# A nanobody against a Desulfobacteraceae thioesterase family protein

The surface covered by this nanobody was built from two mostly helical stretches of a thioesterase family protein from Desulfobacteraceae, together with their adjoining loops. One offered a tryptophan among polar and acidic residues, and the other was rich in alanine and isoleucine.

Target sequence: MPLENTPFTQSIDIRFADTDANGHVFFANYLTYFDTAFLKYLDHISCSFDWFIQNNMNFYYVEACSQYKSALTYGDEILVSVTISKFGRTSFTIAFEGKHATSGRLAATGHIVAVVVDKATEAPVEIPEAFKIATRIAHQS

Starting nanobody: QVQLVETGGGLVQPGGSLRLSCTASGFPVSKYMSTWYRQAPGKQRELVAVILKRGSDINYTDSVRGRFTISRDNTKNMVYLQMNSLKPEDTAVYYCNVNSNNSWGQGTQVTVSS

Structure prediction before any mutation:
Amino acid sequence: MPLENTPFTQSIDIRFADTDANGHVFFANYLTYFDTAFLKYLDHISCSFDWFIQNNMNFYYVEACSQYKSALTYGDEILVSVTISKFGRTSFTIAFEGKHATSGRLAATGHIVAVVVDKATEAPVEIPEAFKIATRIAHQS
Amino acid sequence: QVQLVETGGGLVQPGGSLRLSCTASGFPVSKYMSTWYRQAPGKQRELVAVILKRGSDINYTDSVRGRFTISRDNTKNMVYLQMNSLKPEDTAVYYCNVNSNNSWGQGTQVTVSS
């Protein structure tokens, strides 16, 4: 198999405001890093949030989960890897891995489950085939 | 004001070829996903081909893979669909879309019959 199976990765600088009294990233902010990276991933695959809106769709997060492996501090950089690990009919699961940029040390893993809805009614709708294809193209390159 | 105009459809025998063109005005096609869809009578509109902002990121629905080629000319602001080895089941109205599904043009009719 080729060595080109690298997922999309987004770099994020850790700000002082992200840290808690222990001098480490406050646990909840890892979810904001995951969300930030996912939105950049969507831009990368040409299915930005605006693309959803213009297609009369929206998505809502219905589940988020994080596992914390090691701490990050102010001045660190986290590299967040994004993949779509599962498709349902109206939902999809986004898998995340956050690493310390300079050492490669694993800081966090997690996932988010999103549901695609009709923009006007907010009822769940089938995930567009164009979105599924775009996610396949990004993983294969 | 954004407009998309599809051209190049026609009547063709099985095994023949057609090239569809999509002319975009009011915005550059290079900054968006471009798609071709088709709709046969009595059926839902279905995806045919996708080209992302990075023009080498291309994919097709299985029924047309190897026969159809999507491409983009950024200097002419056009998207194309080269259709080879046409089959009767390819008969449909073909629509292009760039970044939005809210507004559809008239499309261009492709009819494949002996």
């Amino acid at each position: 198999m080729p060595l080109e199976n690298t997922p999309f990765t987004q770099s994020i600088d850790i700000r002082f405001a992200d840290t808690d009294a222990n001098g480490h990233v406050f646990f909840a902010n890892y979810l904001t890093y995951f969300d930030t990276a996912f939105l950049k991933y969507l831009d990368h695959i040409s299915c930005s949030f605006d693309w959803f809106i213009q297609n009369n769709m929206n998505f809502y997060y219905v589940e988020a989960c994080s596992q914390y492996k090691s701490a990050l501090t102010y001045g660190d950089e986290i590299l967040v890897s994004v993949t779509i690990s599962k498709f349902g009919r109206t939902s999809f699961t986004i898998a995340f891995e956050g690493k310390h940029a300079t050492s490669g040390r694993l800081a966090a893993t997690g996932h988010i489950v999103a549901v695609v809805v009709d923009k006007a009614t907010e009822a769940p709708v089938e995930i567009p085939e164009a979105f599924k294809i775009a996610t396949r193209i990004a993983h294969q390159s | 004001q954004v407009q998309l105009v599809e051209t190049g459809g026609g009547l063709v025998q099985p095994g023949g070829s057609l090239r569809l063109s999509c002319t975009a005005s009011g915005f550059p096609v290079s900054k968006y996903m471009s798609t071709w869809y088709r709709q046969a009578p009595g059926k839902q509109r279905e995806l045919v081909a996708v080209i992302l902002k990075r023009g080498s990121d291309i994919n097709y629905t299985d029924s047309v893979r190897g026969r159809f080629t999507i491409s983009r000319d950024n200097t002419k602001n056009m998207v194309y669909l080269q259709m080879n080895s046409l089959k009767p089941e390819d008969t449909a109205v073909y629509y292009c879309n760039v970044n939005s599904n809210n507004s559809w043009g008239q499309g261009t009719q492709v009819t494949v019959s002996s």

All structures and binding outcomes here were computed, and none was measured. Residues are numbered sequentially along each chain, with no antibody numbering scheme.

At the start, the binder's CDR1 residue M33 rested on target W51. In CDR2, V50, L52, D57 and N59 covered the patch around target I133 and I137, while CDR3 met target Q54, N55 and N56.

## 1. I58P

The predicted outcome of I58P for engagement of the target was a loss. Binder I58, in CDR2, had only grazed target I137, and the variant could not be placed reliably. So slight a contact explained little, but proline removes a backbone NH and may have distorted the neighbouring strand.

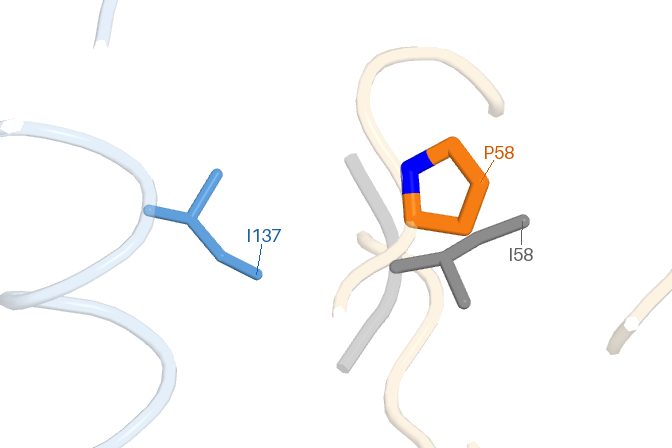
I58P beside target I137, with the old side chain in gray, the new one in orange and the target in blue. Throughout, dashed lines are the polar contacts of just the one model drawn; the text goes by what most predictions agree on, which may be fewer bonds.

## 2. D57E+I58V+N99K

The D57E+I58V+N99K variant was predicted to bind worse. Binder D57 had lain against target I137, and binder N99 had hydrogen-bonded to target Q54. Longer side chains may have fitted neither site, though no dependable pose emerged to show it.

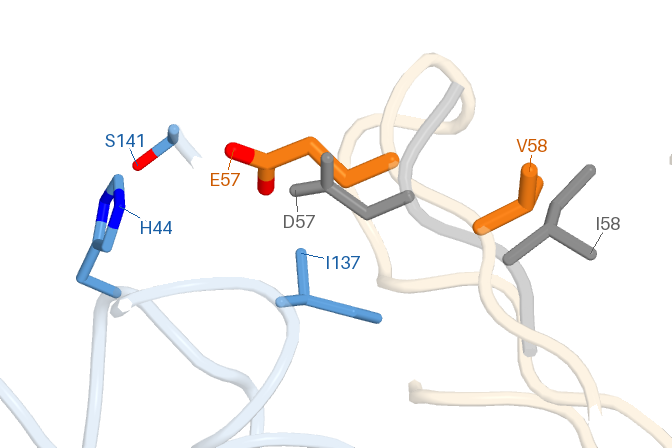
D57E and I58V with target H44, I137 and S141.

## 3. K53N+R54H+N99E

By the model's reckoning, K53N+R54H+N99E was a weaker binder than the working design. Binder K53 had hydrogen-bonded to the backbone of target D43 and, through its own backbone, to target S46, whereas binder R54 had no stable partner. The new contacts were unresolved, and the changes at 53 and 99 were both plausible causes.

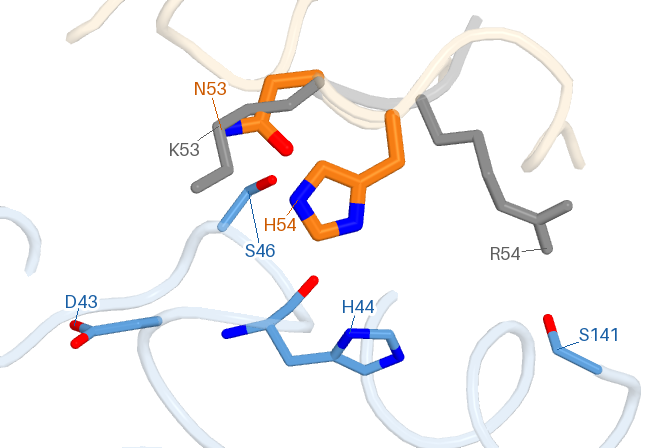
K53N and R54H with target D43, H44, S46 and S141.

## 4. K53S+I58L+S100D

The model marked K53S+I58L+S100D as affinity-reducing. Binder S100 had hydrogen-bonded to the backbone of target Q54, and a charged aspartate cannot donate such a bond as serine can. However, the lysine went too, and the variant's position was uncertain.

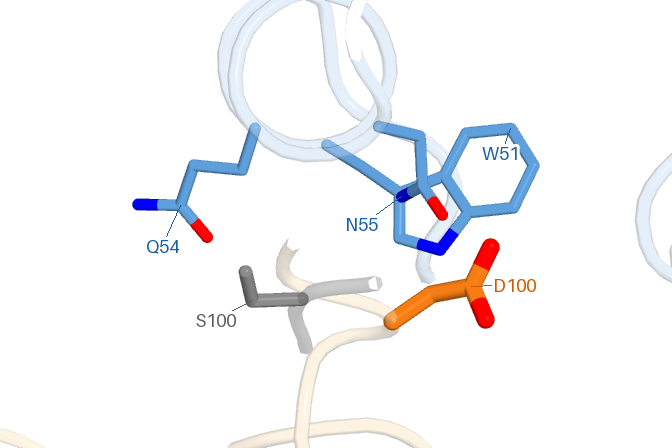
S100D laid onto the working design's pose, with target W51, Q54 and N55.

## 5. M33R+N59R+N99S

With M33R+N59R+N99S, the modelled association seemed to deteriorate. Binder M33 had touched target W51, and binder N59 had covered target I133 and I137. No convincing complex formed, perhaps because two long, charged side chains were costly to bury against largely nonpolar surfaces.

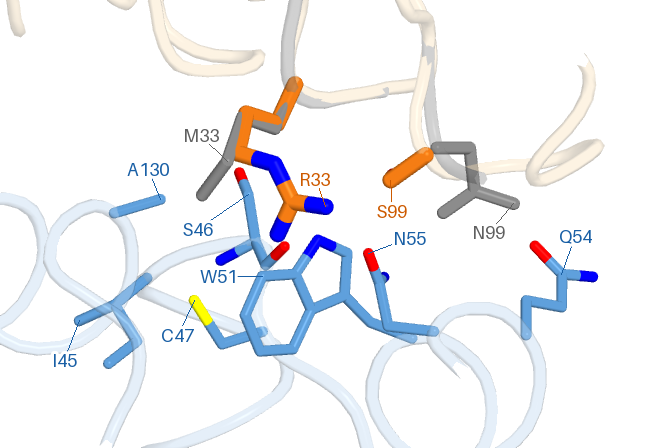
M33R and N99S overlaid on the working design's pose, near target C47, W51 and Q54.

## 6. L52F+S100Q+N101Y

For L52F+S100Q+N101Y, the computed result was a loss of engagement. Binder L52 had nestled among target I45, S46, A134 and I137, with binder N101 against target N55. All three substitutions added bulk, so crowding was possible, but the new geometry remained unclear.

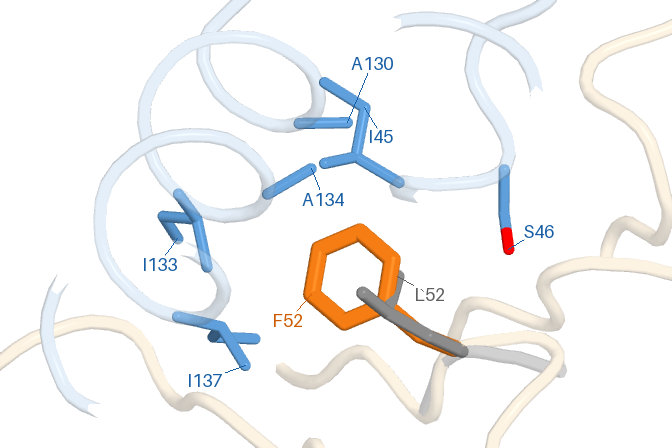
L52F superposed on the working design's pose, among target I45, S46, A134 and I137.

## 7. Y32L+M33L+N99G

The Y32L+M33L+N99G variant was predicted to bind better, and it became the working design. Binder Y32 had made no lasting contact, but L32 reached target W51. Binder L33 kept that tryptophan contact, added target S46, C47 and A130, and formed a main-chain hydrogen bond with the backbone of S46. At binder position 99, a bond to target Q54 gave way to one from the glycine backbone to target N55.

Elsewhere, binder K31 gained a salt bridge to target D50, and a bond to the backbone of target Q54 passed from binder N102 to N101. The loops apparently settled more closely around the tryptophan, though no single substitution could be credited.

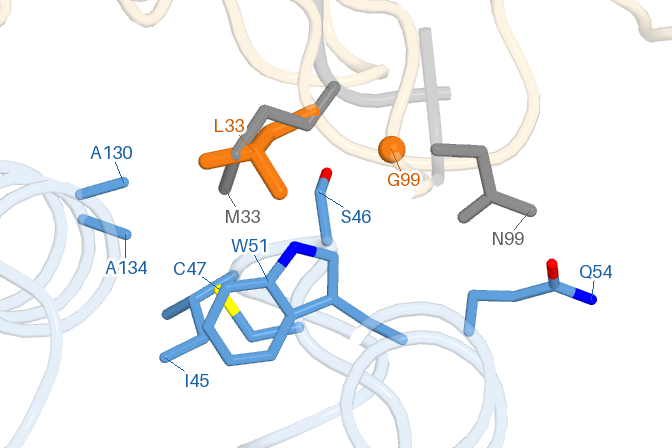
M33L and N99G with target S46, C47, W51, Q54 and A130.

## 8. L33V+N59P+S100T

The model judged L33V+N59P+S100T a far weaker binder than the working design. It yielded no trustworthy pose. Valine may have been too short to span target S46, C47, W51 and A130 as leucine had, and proline may have disturbed CDR2 over target I133 and I137.

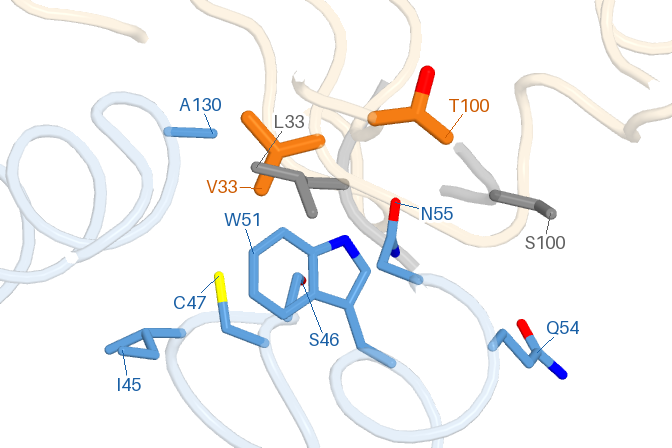
L33V and S100T with target S46, C47, W51, Q54 and N55.

## 9. L52Q

L52Q was computed to be strongly affinity-reducing. The binder's leucine had packed against target I45, S46 and I137, and the glutamine variant found no settled position. This lone substitution suggested that a polar amide was a poor partner for the two isoleucines.

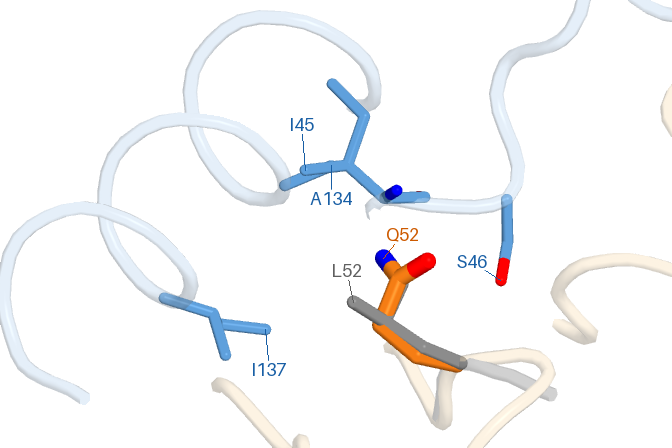
L52Q laid onto the working design's pose, with target I45, S46, A134 and I137.

## 10. V50I+L52T+K53Y

With V50I+L52T+K53Y, the predicted association deteriorated sharply. Binder V50 had rested on target I133, and binder K53 by now made a salt bridge to target D43. Tyrosine could not supply that charge, and threonine offered less nonpolar surface than leucine. Either might have mattered, but the new contacts could not be assigned.

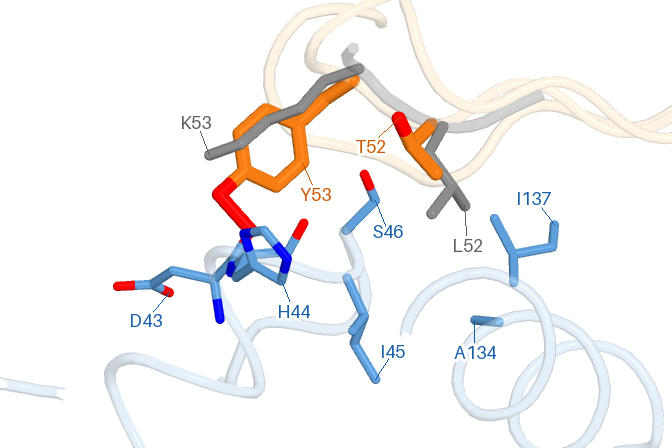
K53Y and L52T with target D43, I45, S46 and I137.

## 11. L33Y

The modelled outcome of L33Y was a large loss of engagement. Leucine had fitted among target S46, C47, W51 and A130, whereas the tyrosine variant had no reliable placement. The rigid ring was probably too large for a spot where the two backbones came within hydrogen-bonding distance.

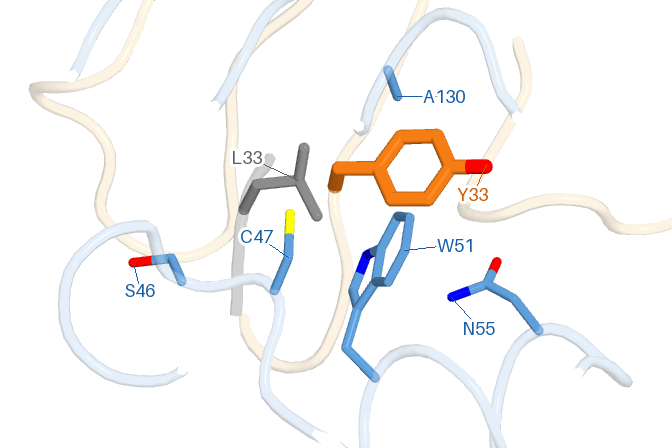
L33Y with target S46, C47, W51, N55 and A130.

## 12. L33N+I58V+N59F

The L33N+I58V+N59F variant bound far worse in the prediction. Its pose was undetermined. Asparagine is near leucine in size, so polarity beside target W51 was one suspect, and the bulk of phenylalanine over target I133 and I137 was another.

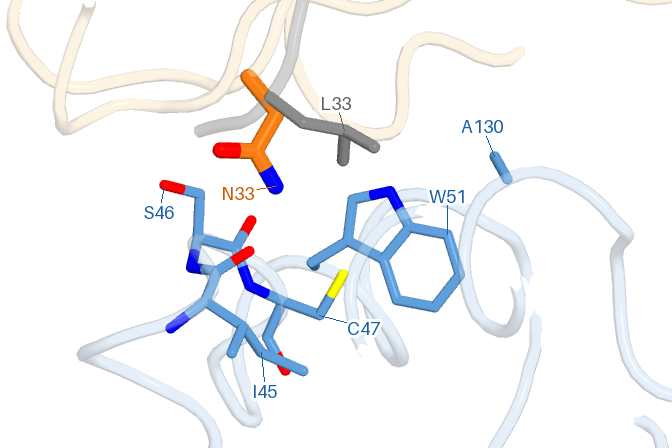
L33N overlaid on the working design's pose, with target S46, C47, W51 and A130.

## 13. L33I+L52W+K53F

By the model's estimate, L33I+L52W+K53F was a much weaker binder than the working design. All three original residues had contacted target S46, and no credible arrangement replaced theirs. Altered branching at 33, bulk at 52 and lost charge at 53 could not be disentangled.

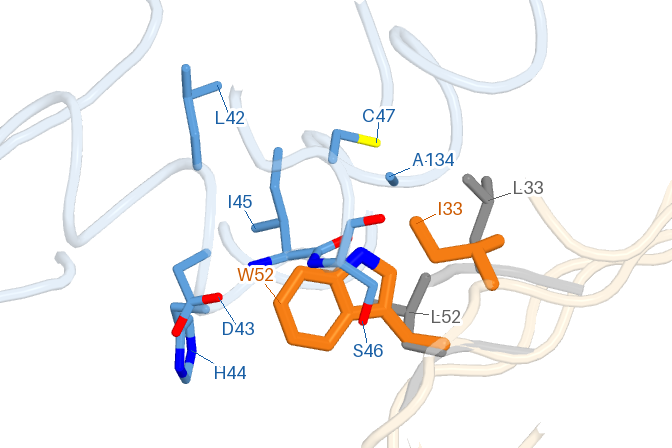
L52W and L33I superposed on the working design's pose, near target I45, S46, C47 and A134.

## 14. L32Q+L52Y+N102Q

The prediction classed L32Q+L52Y+N102Q as severely affinity-reducing. Binder L32 had leaned on target W51, and binder N102 had hydrogen-bonded to target N56. Replacing two leucines with more polar residues may have spoiled the packing at both W51 and target I137, although the complex was too uncertain to inspect.

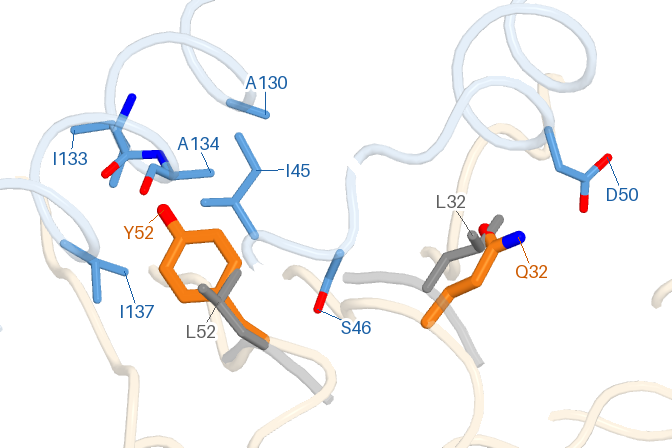
L52Y and L32Q laid onto the working design's pose, near target I45, S46, D50 and I137.

## 15. I58T

With I58T, the computed association seemed to improve, and the substitution joined the working design. Threonine merely brushed target I137, as isoleucine had, so the contacts did not explain the gain. A small polar side chain may simply have suited this peripheral position.

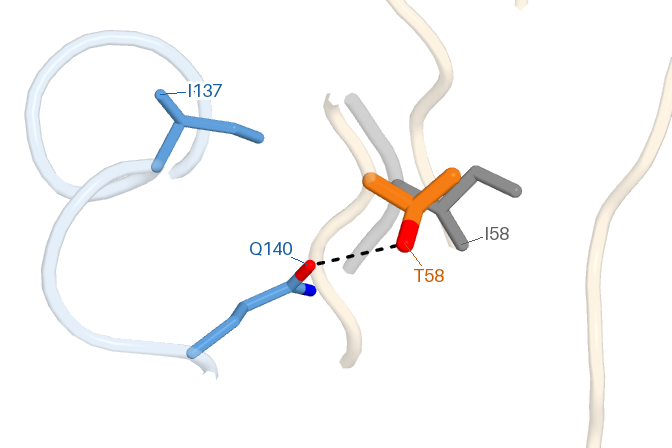
I58T with target I137 and Q140.

## 16. R54D+N101S+N102P

The predicted outcome of R54D+N101S+N102P was a large improvement, and all three substitutions were kept. Binder N102 had by then only skimmed target Q54 and N56, whereas P102 packed against N56. Binder S101 still hydrogen-bonded to target Q54 and N55, but gave up the asparagine's bond to N56. Neither residue at binder position 54 touched the target consistently.

Binder V2 gained contacts with target Q54, and binder F27 with target D50. Meanwhile binder L47 left target A130 and I133, and binder G99 lost its bond to target N55. Proline may have stiffened CDR3 and helped the domain reseat, but its share was not isolated.

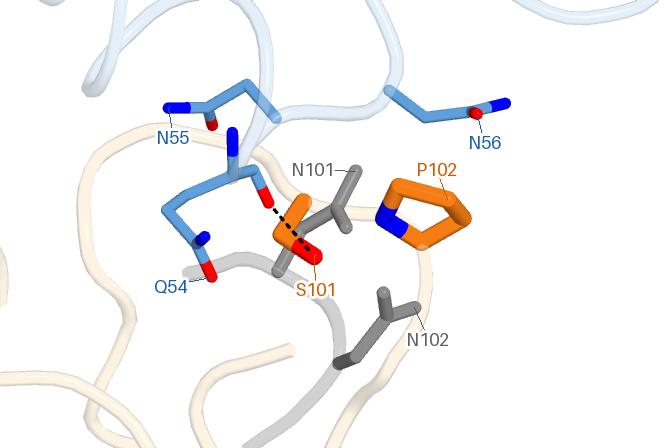
N101S and N102P with target Q54, N55 and N56.

## What the predictions favored

Design 16 was the best overall, with far better predicted binding than the start. It carried Y32L+M33L+R54D+I58T+N99G+N101S+N102P.

Final nanobody: QVQLVETGGGLVQPGGSLRLSCTASGFPVSKLLSTWYRQAPGKQRELVAVILKDGSDTNYTDSVRGRFTISRDNTKNMVYLQMNSLKPEDTAVYYCNVGSSPSWGQGTQVTVSS

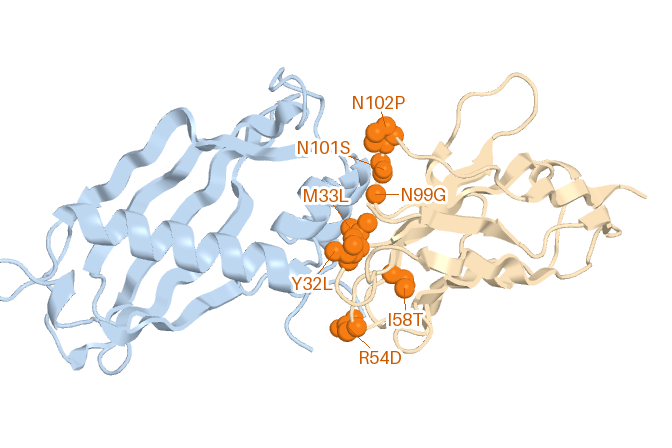
The final complex, with the target in pale blue, the binder in pale orange and side chains that differ from the start as orange spheres.

In this confidently modelled interface, the predictions favored two central binder leucines: L33 against target S46, C47, W51, A130 and A134, and L52 against target I45, S46, A134, I137 and A138. Binder F27 and L32 extended the packing around target D50 and W51, while binder V50, D57 and N59 covered target I133 and I137.

Polar contacts flanked this core. Binder K53 hydrogen-bonded to target D43 and S46, and every design replacing it fared worse, though always with other substitutions. Across the site, the favored CDR3 held small residues and a proline, with binder V98, S100 and S101 bonding to target N55 through their backbones. Threonine was preferred at binder position 58.

The clearest things to avoid, each predicted to weaken binding alone, were tyrosine at binder position 33, glutamine at 52 and proline at 58. Combined substitutions argued more tentatively against aromatic rings at 52, polar or beta-branched residues at 33, and replacing binder N59.